The target is a flavodoxin domain-containing protein from Enterococcus, or possibly one domain of it. The site of interest spans two helical stretches, the loops that follow them and the start of a strand.

Target sequence: MKTIIVYATNSGASFECAKLIQKELPACDLYNLETDSFNLQDYDRIILGAGVKNNTIYKPMRDFLKENLAVLLTKELALFICNGKPKSVEEILNKVFKPELREHALFAESFGGYKQHWLPLKEDQELRGIDIQKIEAAISLLKET

Starting minibinder, 66 residues long: SRIVRRFRRNVRRLAPILREYARRQLGDSPDGEALFQEMFAQLLKWARLNLRRELREARAASGEPS

Modelled complex:
Amino acid sequence: MKTIIVYATNSGASFECAKLIQKELPACDLYNLETDSFNLQDYDRIILGAGVKNNTIYKPMRDFLKENLAVLLTKELALFICNGKPKSVEEILNKVFKPELREHALFAESFGGYKQHWLPLKEDQELRGIDIQKIEAAISLLKET
Amino acid sequence: SRIVRRFRRNVRRLAPILREYARRQLGDSPDGEALFQEMFAQLLKWARLNLRRELREARAASGEPS
Repeated sequence: MKTIIVYATNSGASFECAKLIQKELPACDLYNLETDSFNLQDYDRIILGAGVKNNTIYKPMRDFLKENLAVLLTKELALFICNGKPKSVEEILNKVFKPELREHALFAESFGGYKQHWLPLKEDQELRGIDIQKIEAAISLLKET
Repeated sequence: SRIVRRFRRNVRRLAPILREYARRQLGDSPDGEALFQEMFAQLLKWARLNLRRELREARAASGEPS
């Protein structure tokens, strides 16, 4: 199985999540949506991740999802967002991903994200608000399929 | 059922979008038609798997007292 991860990030959180996933998967390529060239047809599984701000997925990924909807539905698919304000995750996921994508995807999940007003504290959260437990659960699910 | 009707409607709506995608990749050619046919077969495969999952989830939900 050949896997591609495509991320779009402003703060780096989606990139960090994508790297954690790539590290655990065999035959997994990682591309920045805005700077890299790739061909989705070369892959069996597609993982897409992007930051969310003000209940809006980062525009390059929003446009990519719209332009590639049909091909995304022909591959195994997994979706994630990074959002530093974790309230109403399910509502945000429903807003940013079309029902066809959510029904098709193996998962659609929020992995948390960087908190912009967070002050460093002794024994701070590892990964600065990124939810490693959800990422590990996602990796386990990806390995089982 | 409503789940099955929505499945059929989604596949019907997406088929021409897949054909246009294949045409843009490889043109009006035997290779473009082959790409469309492969992509459409994959669309149907995933749609049937998702339909079965959704029907299982609906039956499980209806088996519980409200």

One stretch of the target offers a largely nonpolar surface of Leu69, Ala70, Val71, Leu73 and Thr74, followed by Lys75 and Glu76. The other carries acidic Glu100 and Glu103, followed by His104, Ala105 and Leu106. The binder faces them with two helices.

All structures and binding outcomes here are computed predictions, with nothing measured in a laboratory. Each design is built on the best so far, the current lead, and compared with it.

Suppose someone claims that M39S binds about as well as the starting design. True or false? False: it is predicted to bind far worse. Met39, on the binder's second helix, rests against target Val71 and Thr74, and with serine no reliable pose emerges. A small polar side chain probably cannot cover that patch.

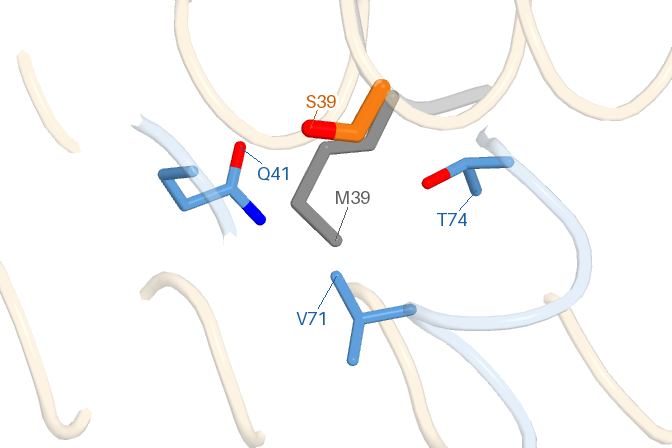
M39S is laid onto the earlier pose, with the old side chain gray, the new one orange and target Gln41, Val71 and Thr74 blue. Here and below, any dashes link polar atoms that lie close in one sampled model; some don't hold up in repeat predictions, and the text doesn't count them.

In which direction does Y21T/L43F/W46Q push predicted binding? Downward. In a shifted pose, binder position 21 moves from target Val71 to Ala70, while Phe43 stays on target Leu73. Binder Gln46 gives up tryptophan's hold on target Thr74 and hydrogen-bonds to the Glu76 backbone. Elsewhere, binder Arg9 and Arg53 gain contacts while Arg13 and Ile17 lose them. No single edit can be blamed.

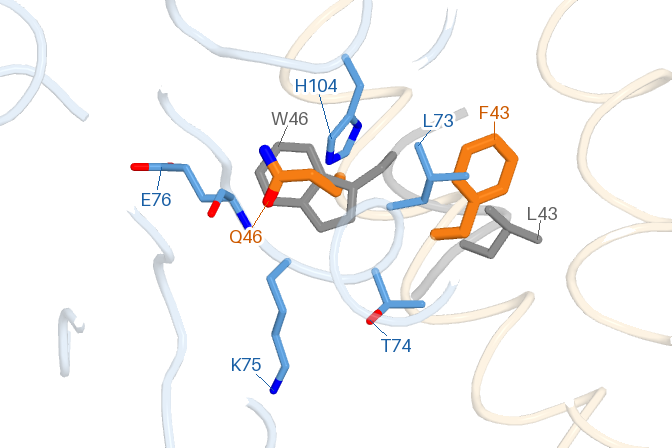
W46Q and L43F appear with target Leu73, Thr74, Lys75, Glu76 and His104.

Compare E54R with the current lead: which is expected to bind more tightly? The lead, by a wide margin. Binder Glu54, on the second helix, lies near the like charge of target Glu103, so arginine looks attractive, yet the design has no dependable pose. The contacts do not explain this.

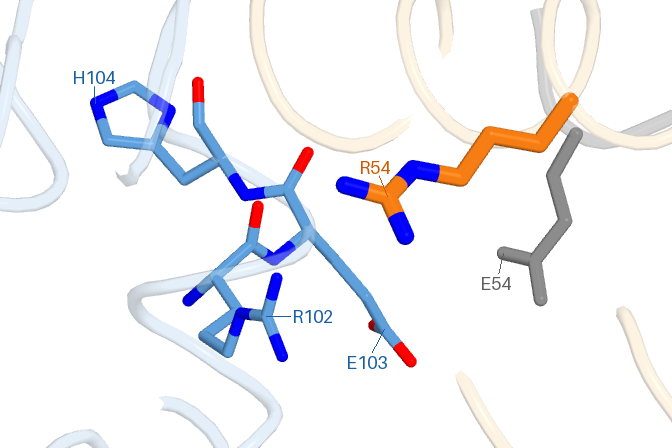
E54R is laid onto the earlier pose beside target Arg102, Glu103 and His104.

Is R6E an improvement over the current lead? No, it is predicted to be a large step backward. Arg6, on the binder's first helix, forms a salt bridge with target Glu103. Glutamate presumably turns attraction into repulsion, and the binder's placement becomes uncertain.

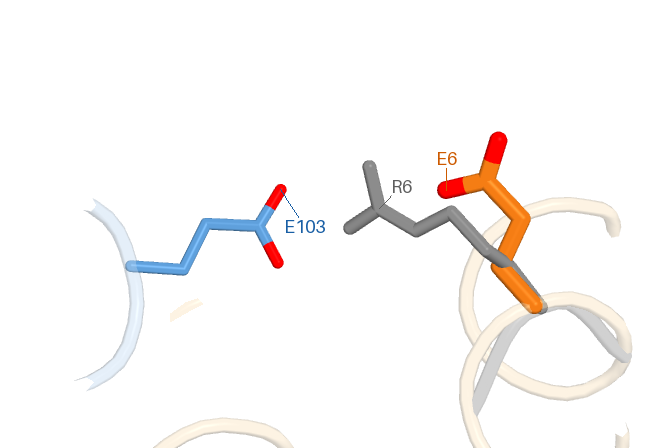
R6E is laid onto the earlier pose beside target Glu103.

A colleague thinks R53K binds more poorly than the current lead. Is that so? Yes, the prediction agrees. Binder Arg53, on the second helix, hydrogen-bonds to the backbone of target Glu103. Lysine keeps the charge but gives no trustworthy pose, suggesting that arginine's reach or bonding geometry matters here.

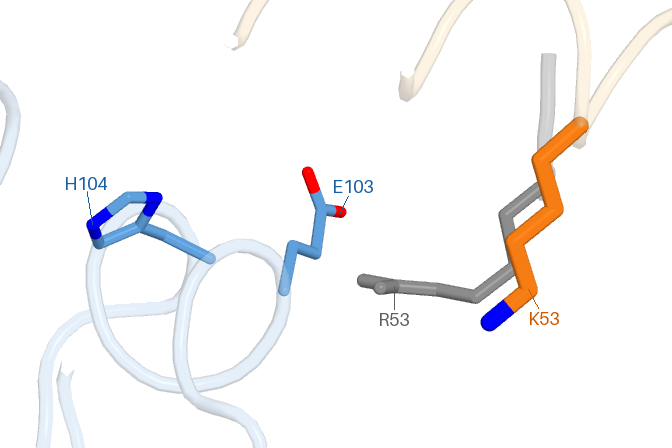
R53K is shown with target Glu103 and His104.

True or false: L14F/L35R/E54L and the current lead bind about equally? False, as modelled binding is far worse. In the lead, binder Leu14 sits against target Leu73, Leu35 grazes target Gln41, and Glu54 neighbors target Glu103. The new design finds no convincing pose. Phenylalanine may crowd the interface, but the three effects cannot be separated.

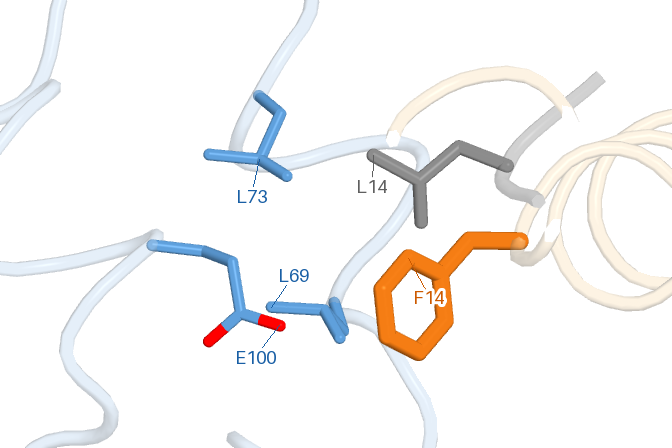
L14F is overlaid on the earlier pose near target Leu69, Leu73 and Glu100.

Which way does R13M move binding? Sharply down, in the prediction. Arg13, on the binder's first helix, makes a salt bridge with target Glu100. Methionine is long but uncharged, and losing that attraction may be why no clear pose remains.

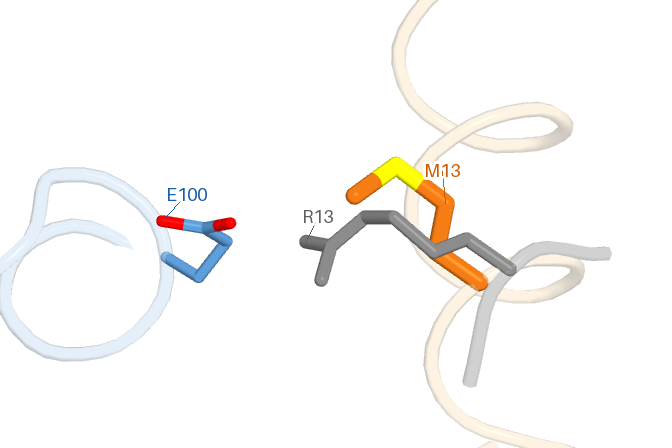
R13M is overlaid on the earlier pose near target Glu100.

Between E54H and the current lead, which binds more tightly? The lead is predicted to, by far. Histidine removes the binder's negative charge beside target Glu103, yet the complex cannot be modelled with confidence. Relieving that apparent repulsion does not seem sufficient in this design.

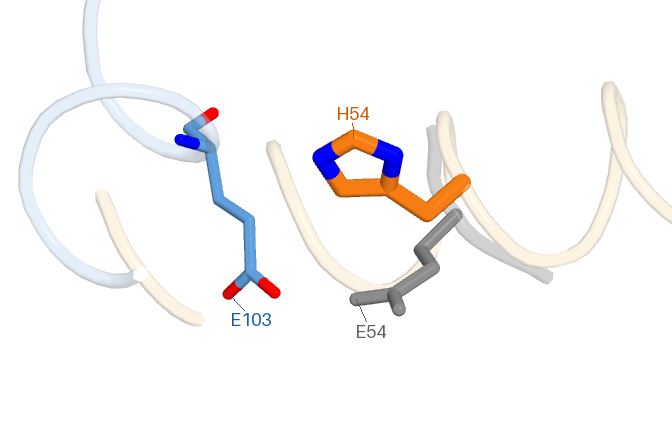
E54H is overlaid on the earlier pose near target Glu103.

Does R6Y improve on the current lead? No, computed binding falls a long way. Tyrosine cannot replace binder Arg6's salt bridge to target Glu103, and no settled pose appears. Since neutral and acidic replacements both fare badly, the positive charge probably matters.

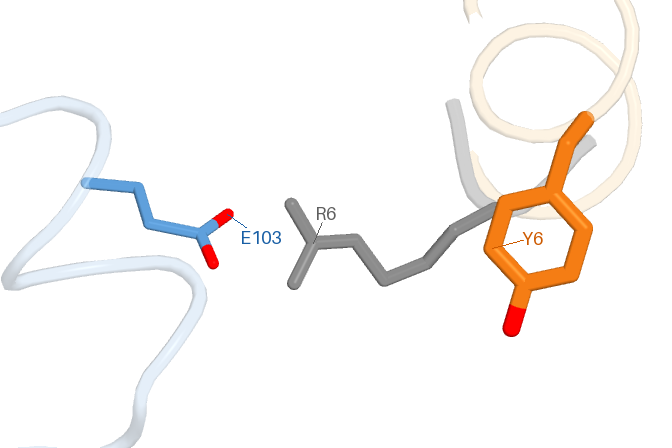
R6Y is placed on the earlier pose beside target Glu103.

Is it true, as a colleague suspects, that L43Y binds more poorly than the current lead? No, it is predicted to bind more strongly. Leu43, on the binder's second helix, leans on target Leu73. With tyrosine the pose shifts, the new ring has no consistent target partner, and binder Ile17 leaves target Ala70. These contacts do not account for the gain. L43Y is carried forward.

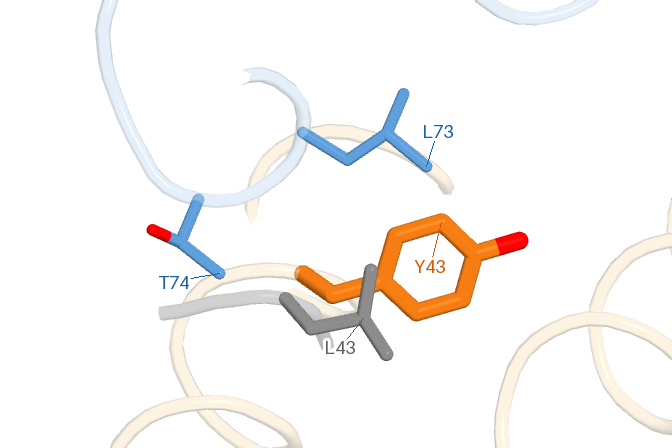
L43Y is shown with target Leu73 and Thr74.

Someone says that adding N50Y leaves binding about the same. True or false? False: predicted binding is worse. In the current lead, binder Asn50, on the second helix, has no lasting target contact. Tyrosine reaches target Trp118 as the pose shifts, and binder Leu14 meets target Leu121. Both partners lie outside the original site, so the ring may favor a less suitable placement.

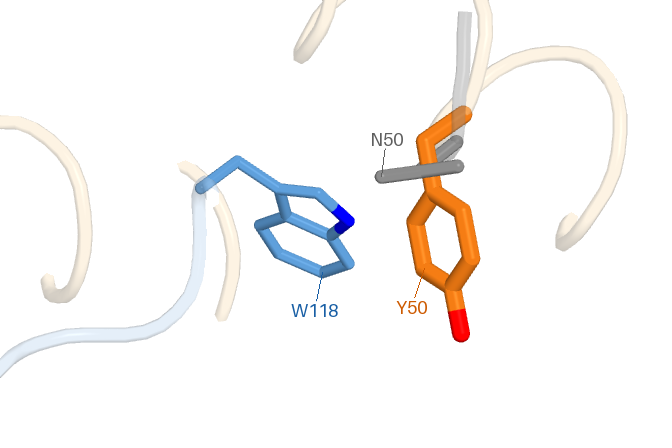
N50Y appears beside target Trp118, with the old binder laid onto the new pose.

In which direction does W46I push predicted binding? Strongly upward. Binder Trp46, on the second helix, has no steady partner in the current lead, whereas isoleucine nestles against target Lys75, Glu76 and His104. The pose shifts, binder Asn10 hydrogen-bonds to target Glu103, and binder Ile17 and Leu18 reach target Leu69 and Leu73, respectively. A compact nonpolar side chain plausibly lets both helices settle. W46I joins L43Y in the lead.

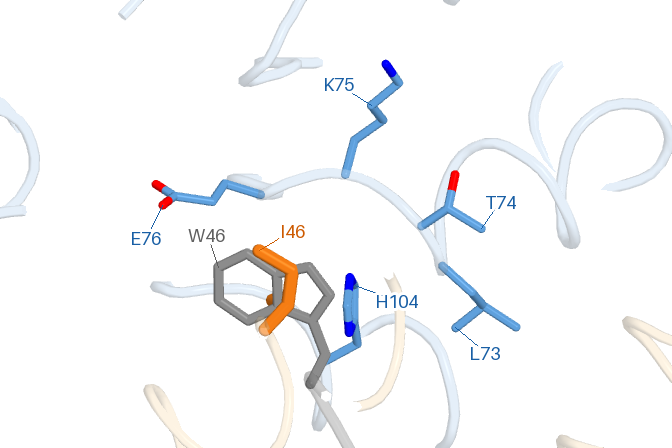
W46I is shown with target Leu73, Thr74, Lys75, Glu76 and His104.

Set L18I beside the current lead: which is expected to bind more tightly? The lead. Leu18, on the binder's first helix, presses against target Ala70 and Leu73, while isoleucine only brushes Ala70. The two side chains are the same size, so branching nearer the backbone probably spoils the fit.

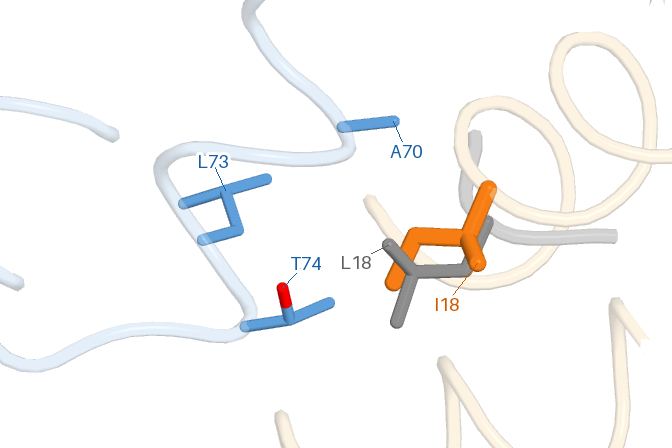
L18I is shown with target Ala70, Leu73 and Thr74.

Is Q42F an improvement over the current lead? No, the model makes it a major setback. Binder Gln42, on the second helix, lies against target Thr74. Phenylalanine instead meets the target's Asn10 and Ser11 in a different pose, suggesting that the original arrangement accommodates the ring poorly.

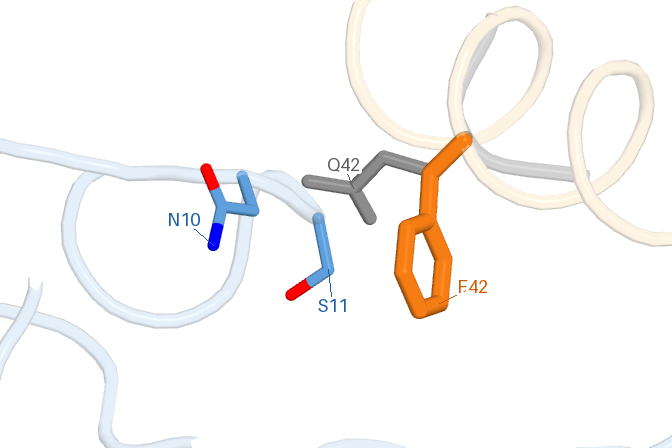
Q42F appears beside target Asn10 and Ser11, with the old binder laid onto the new pose.

A colleague expects L14S/D31E/E54R to bind more poorly than the current lead. Does the prediction agree? No, it indicates stronger binding. Binder Ser14 only skims target Leu73 and Glu100, where leucine was well seated, and position 31 has no regular contact before or after. Binder Arg54, replacing a glutamate that by now lacks a partner, lies along target Glu103, forms a salt bridge with it and hydrogen-bonds to the backbones of Glu103 and Ala105.

Meanwhile binder Arg6 regains its bridge to target Glu103, binder Asn10 swaps its hydrogen bond there for packing, and binder Ile17 returns to target Ala70. Arg54 is a tempting explanation, but E54R alone fares badly in the starting design, so any benefit seems to depend on the surrounding sequence. All three edits are carried forward.

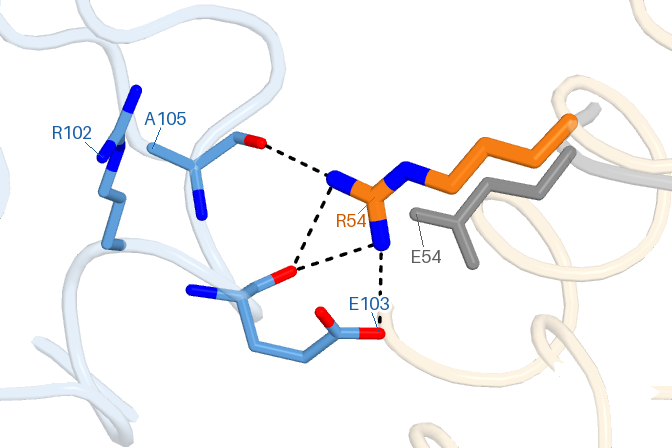
E54R is shown with target Arg102, Glu103 and Ala105.

True or false: F7I and the current lead bind about equally? True, as predicted. Either side chain at this position on the binder's first helix only grazes target Glu103, which may explain the tolerance. Binder Asn10 and Arg13 gain hydrogen bonds to the backbones of target Glu100 and Pro99, without evident advantage. The lead keeps Phe7.

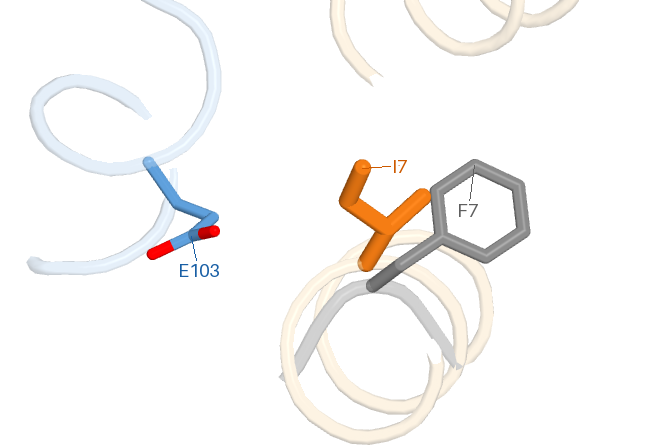
F7I is shown with target Glu103.

Where does F7Y/I17T/Y43E take computed binding? Far downward. In the current lead, binder Phe7 is peripheral, but Ile17 fits among target Leu69, Ala70, Leu73 and Glu100, and binder Tyr43 now rests on target Leu73 and His104. No credible pose survives. Polar or charged replacements at those packing positions are likely causes, though neither is tested alone.

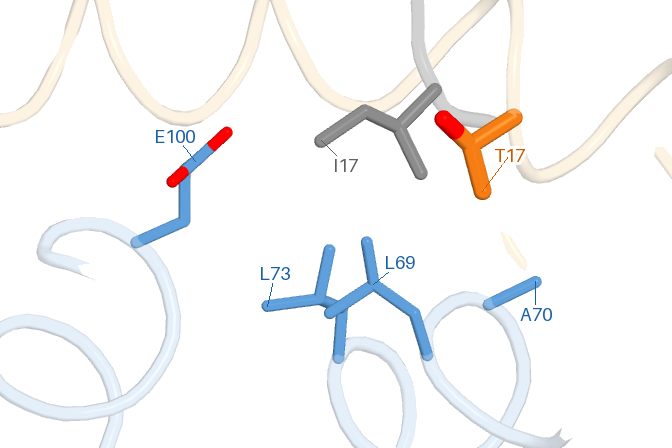
I17T is shown with target Leu69, Ala70, Leu73 and Glu100.

Which binds more tightly, I46D or the current lead? The prediction heavily favors the lead. Binder Ile46 fits against target Lys75, Glu76 and His104. Aspartate loses that packing and brings a negative charge close to Glu76, probably adding repulsion to the loss.

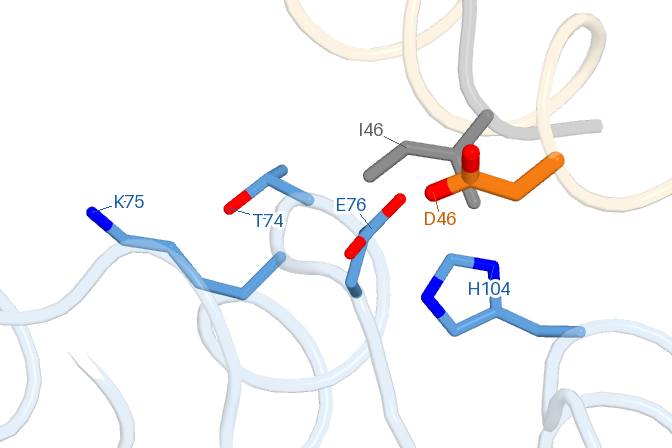
I46D is shown with target Thr74, Lys75, Glu76 and His104.

Does F7Y/R53V/R54Y improve on the current lead? No, it is a predicted step backward. Binder Tyr7 has no stable contact, Val53 keeps arginine's contact with target Leu106, and Tyr54 retains the backbone bond to target Ala105 but releases Glu103. Binder Arg9 replaces Arg6 in bridging to that glutamate, and binder Tyr21 leaves target Val71. Target Glu144 gains a salt bridge from binder Arg56 but also a like charge nearby, binder Glu57. A looser grip on target Glu103 may contribute, though no edit is isolated.

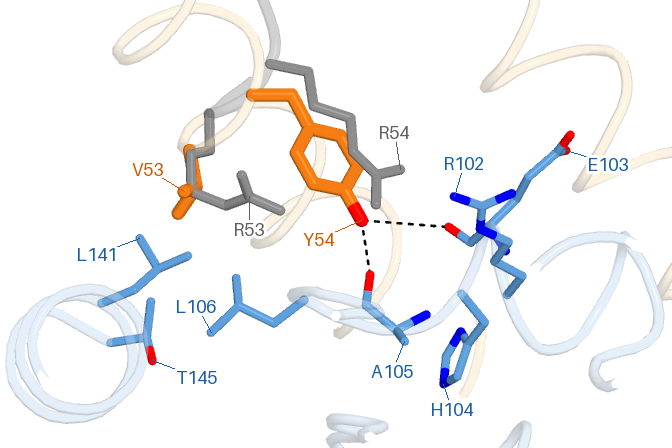
R54Y and R53V appear with target residues including Glu103, His104, Ala105 and Leu106.

The best design overall carries L14S/D31E/L43Y/W46I/E54R. It is predicted to bind far better than the starting design, with a confidently modelled interface.

Its sequence: SRIVRRFRRNVRRSAPILREYARRQLGDSPEGEALFQEMFAQYLKIARLNLRRRLREARAASGEPS

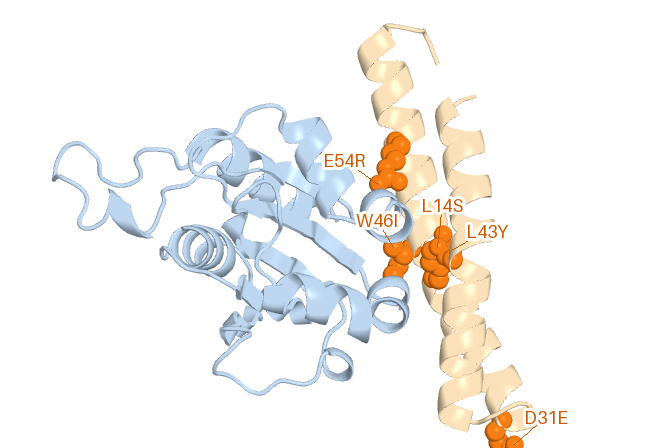
The whole final complex shows the target in pale blue and the binder in pale orange, with side chains that differ from the start as orange spheres.

What, then, does this target want from a binder? The predictions favor nonpolar cover for the target helix from Leu69 to Thr74, supplied by binder Ile17, Leu18 and Met39 and the rings of Tyr21 and Tyr43, with Gln42 alongside. At binder position 46 they favor compact, nonpolar isoleucine against target Lys75, Glu76 and His104. Around target Glu100 and Glu103 they favor long, positive side chains at binder positions 6 and 13, and at 54 in the company of the other retained edits. Binder Asn50 adds a hydrogen bond to the target's His104 backbone, and binder Arg53 covers target Leu106.

The predictions argue against acidic residues at binder positions 6 and 46, dropping the charge at 6 or 13, serine at 39, isoleucine at 18, lysine at 53 and aromatic rings at 42 or 50. They also favor judging each side chain in its present pose, because an edit that fares poorly in one design can belong to a better one.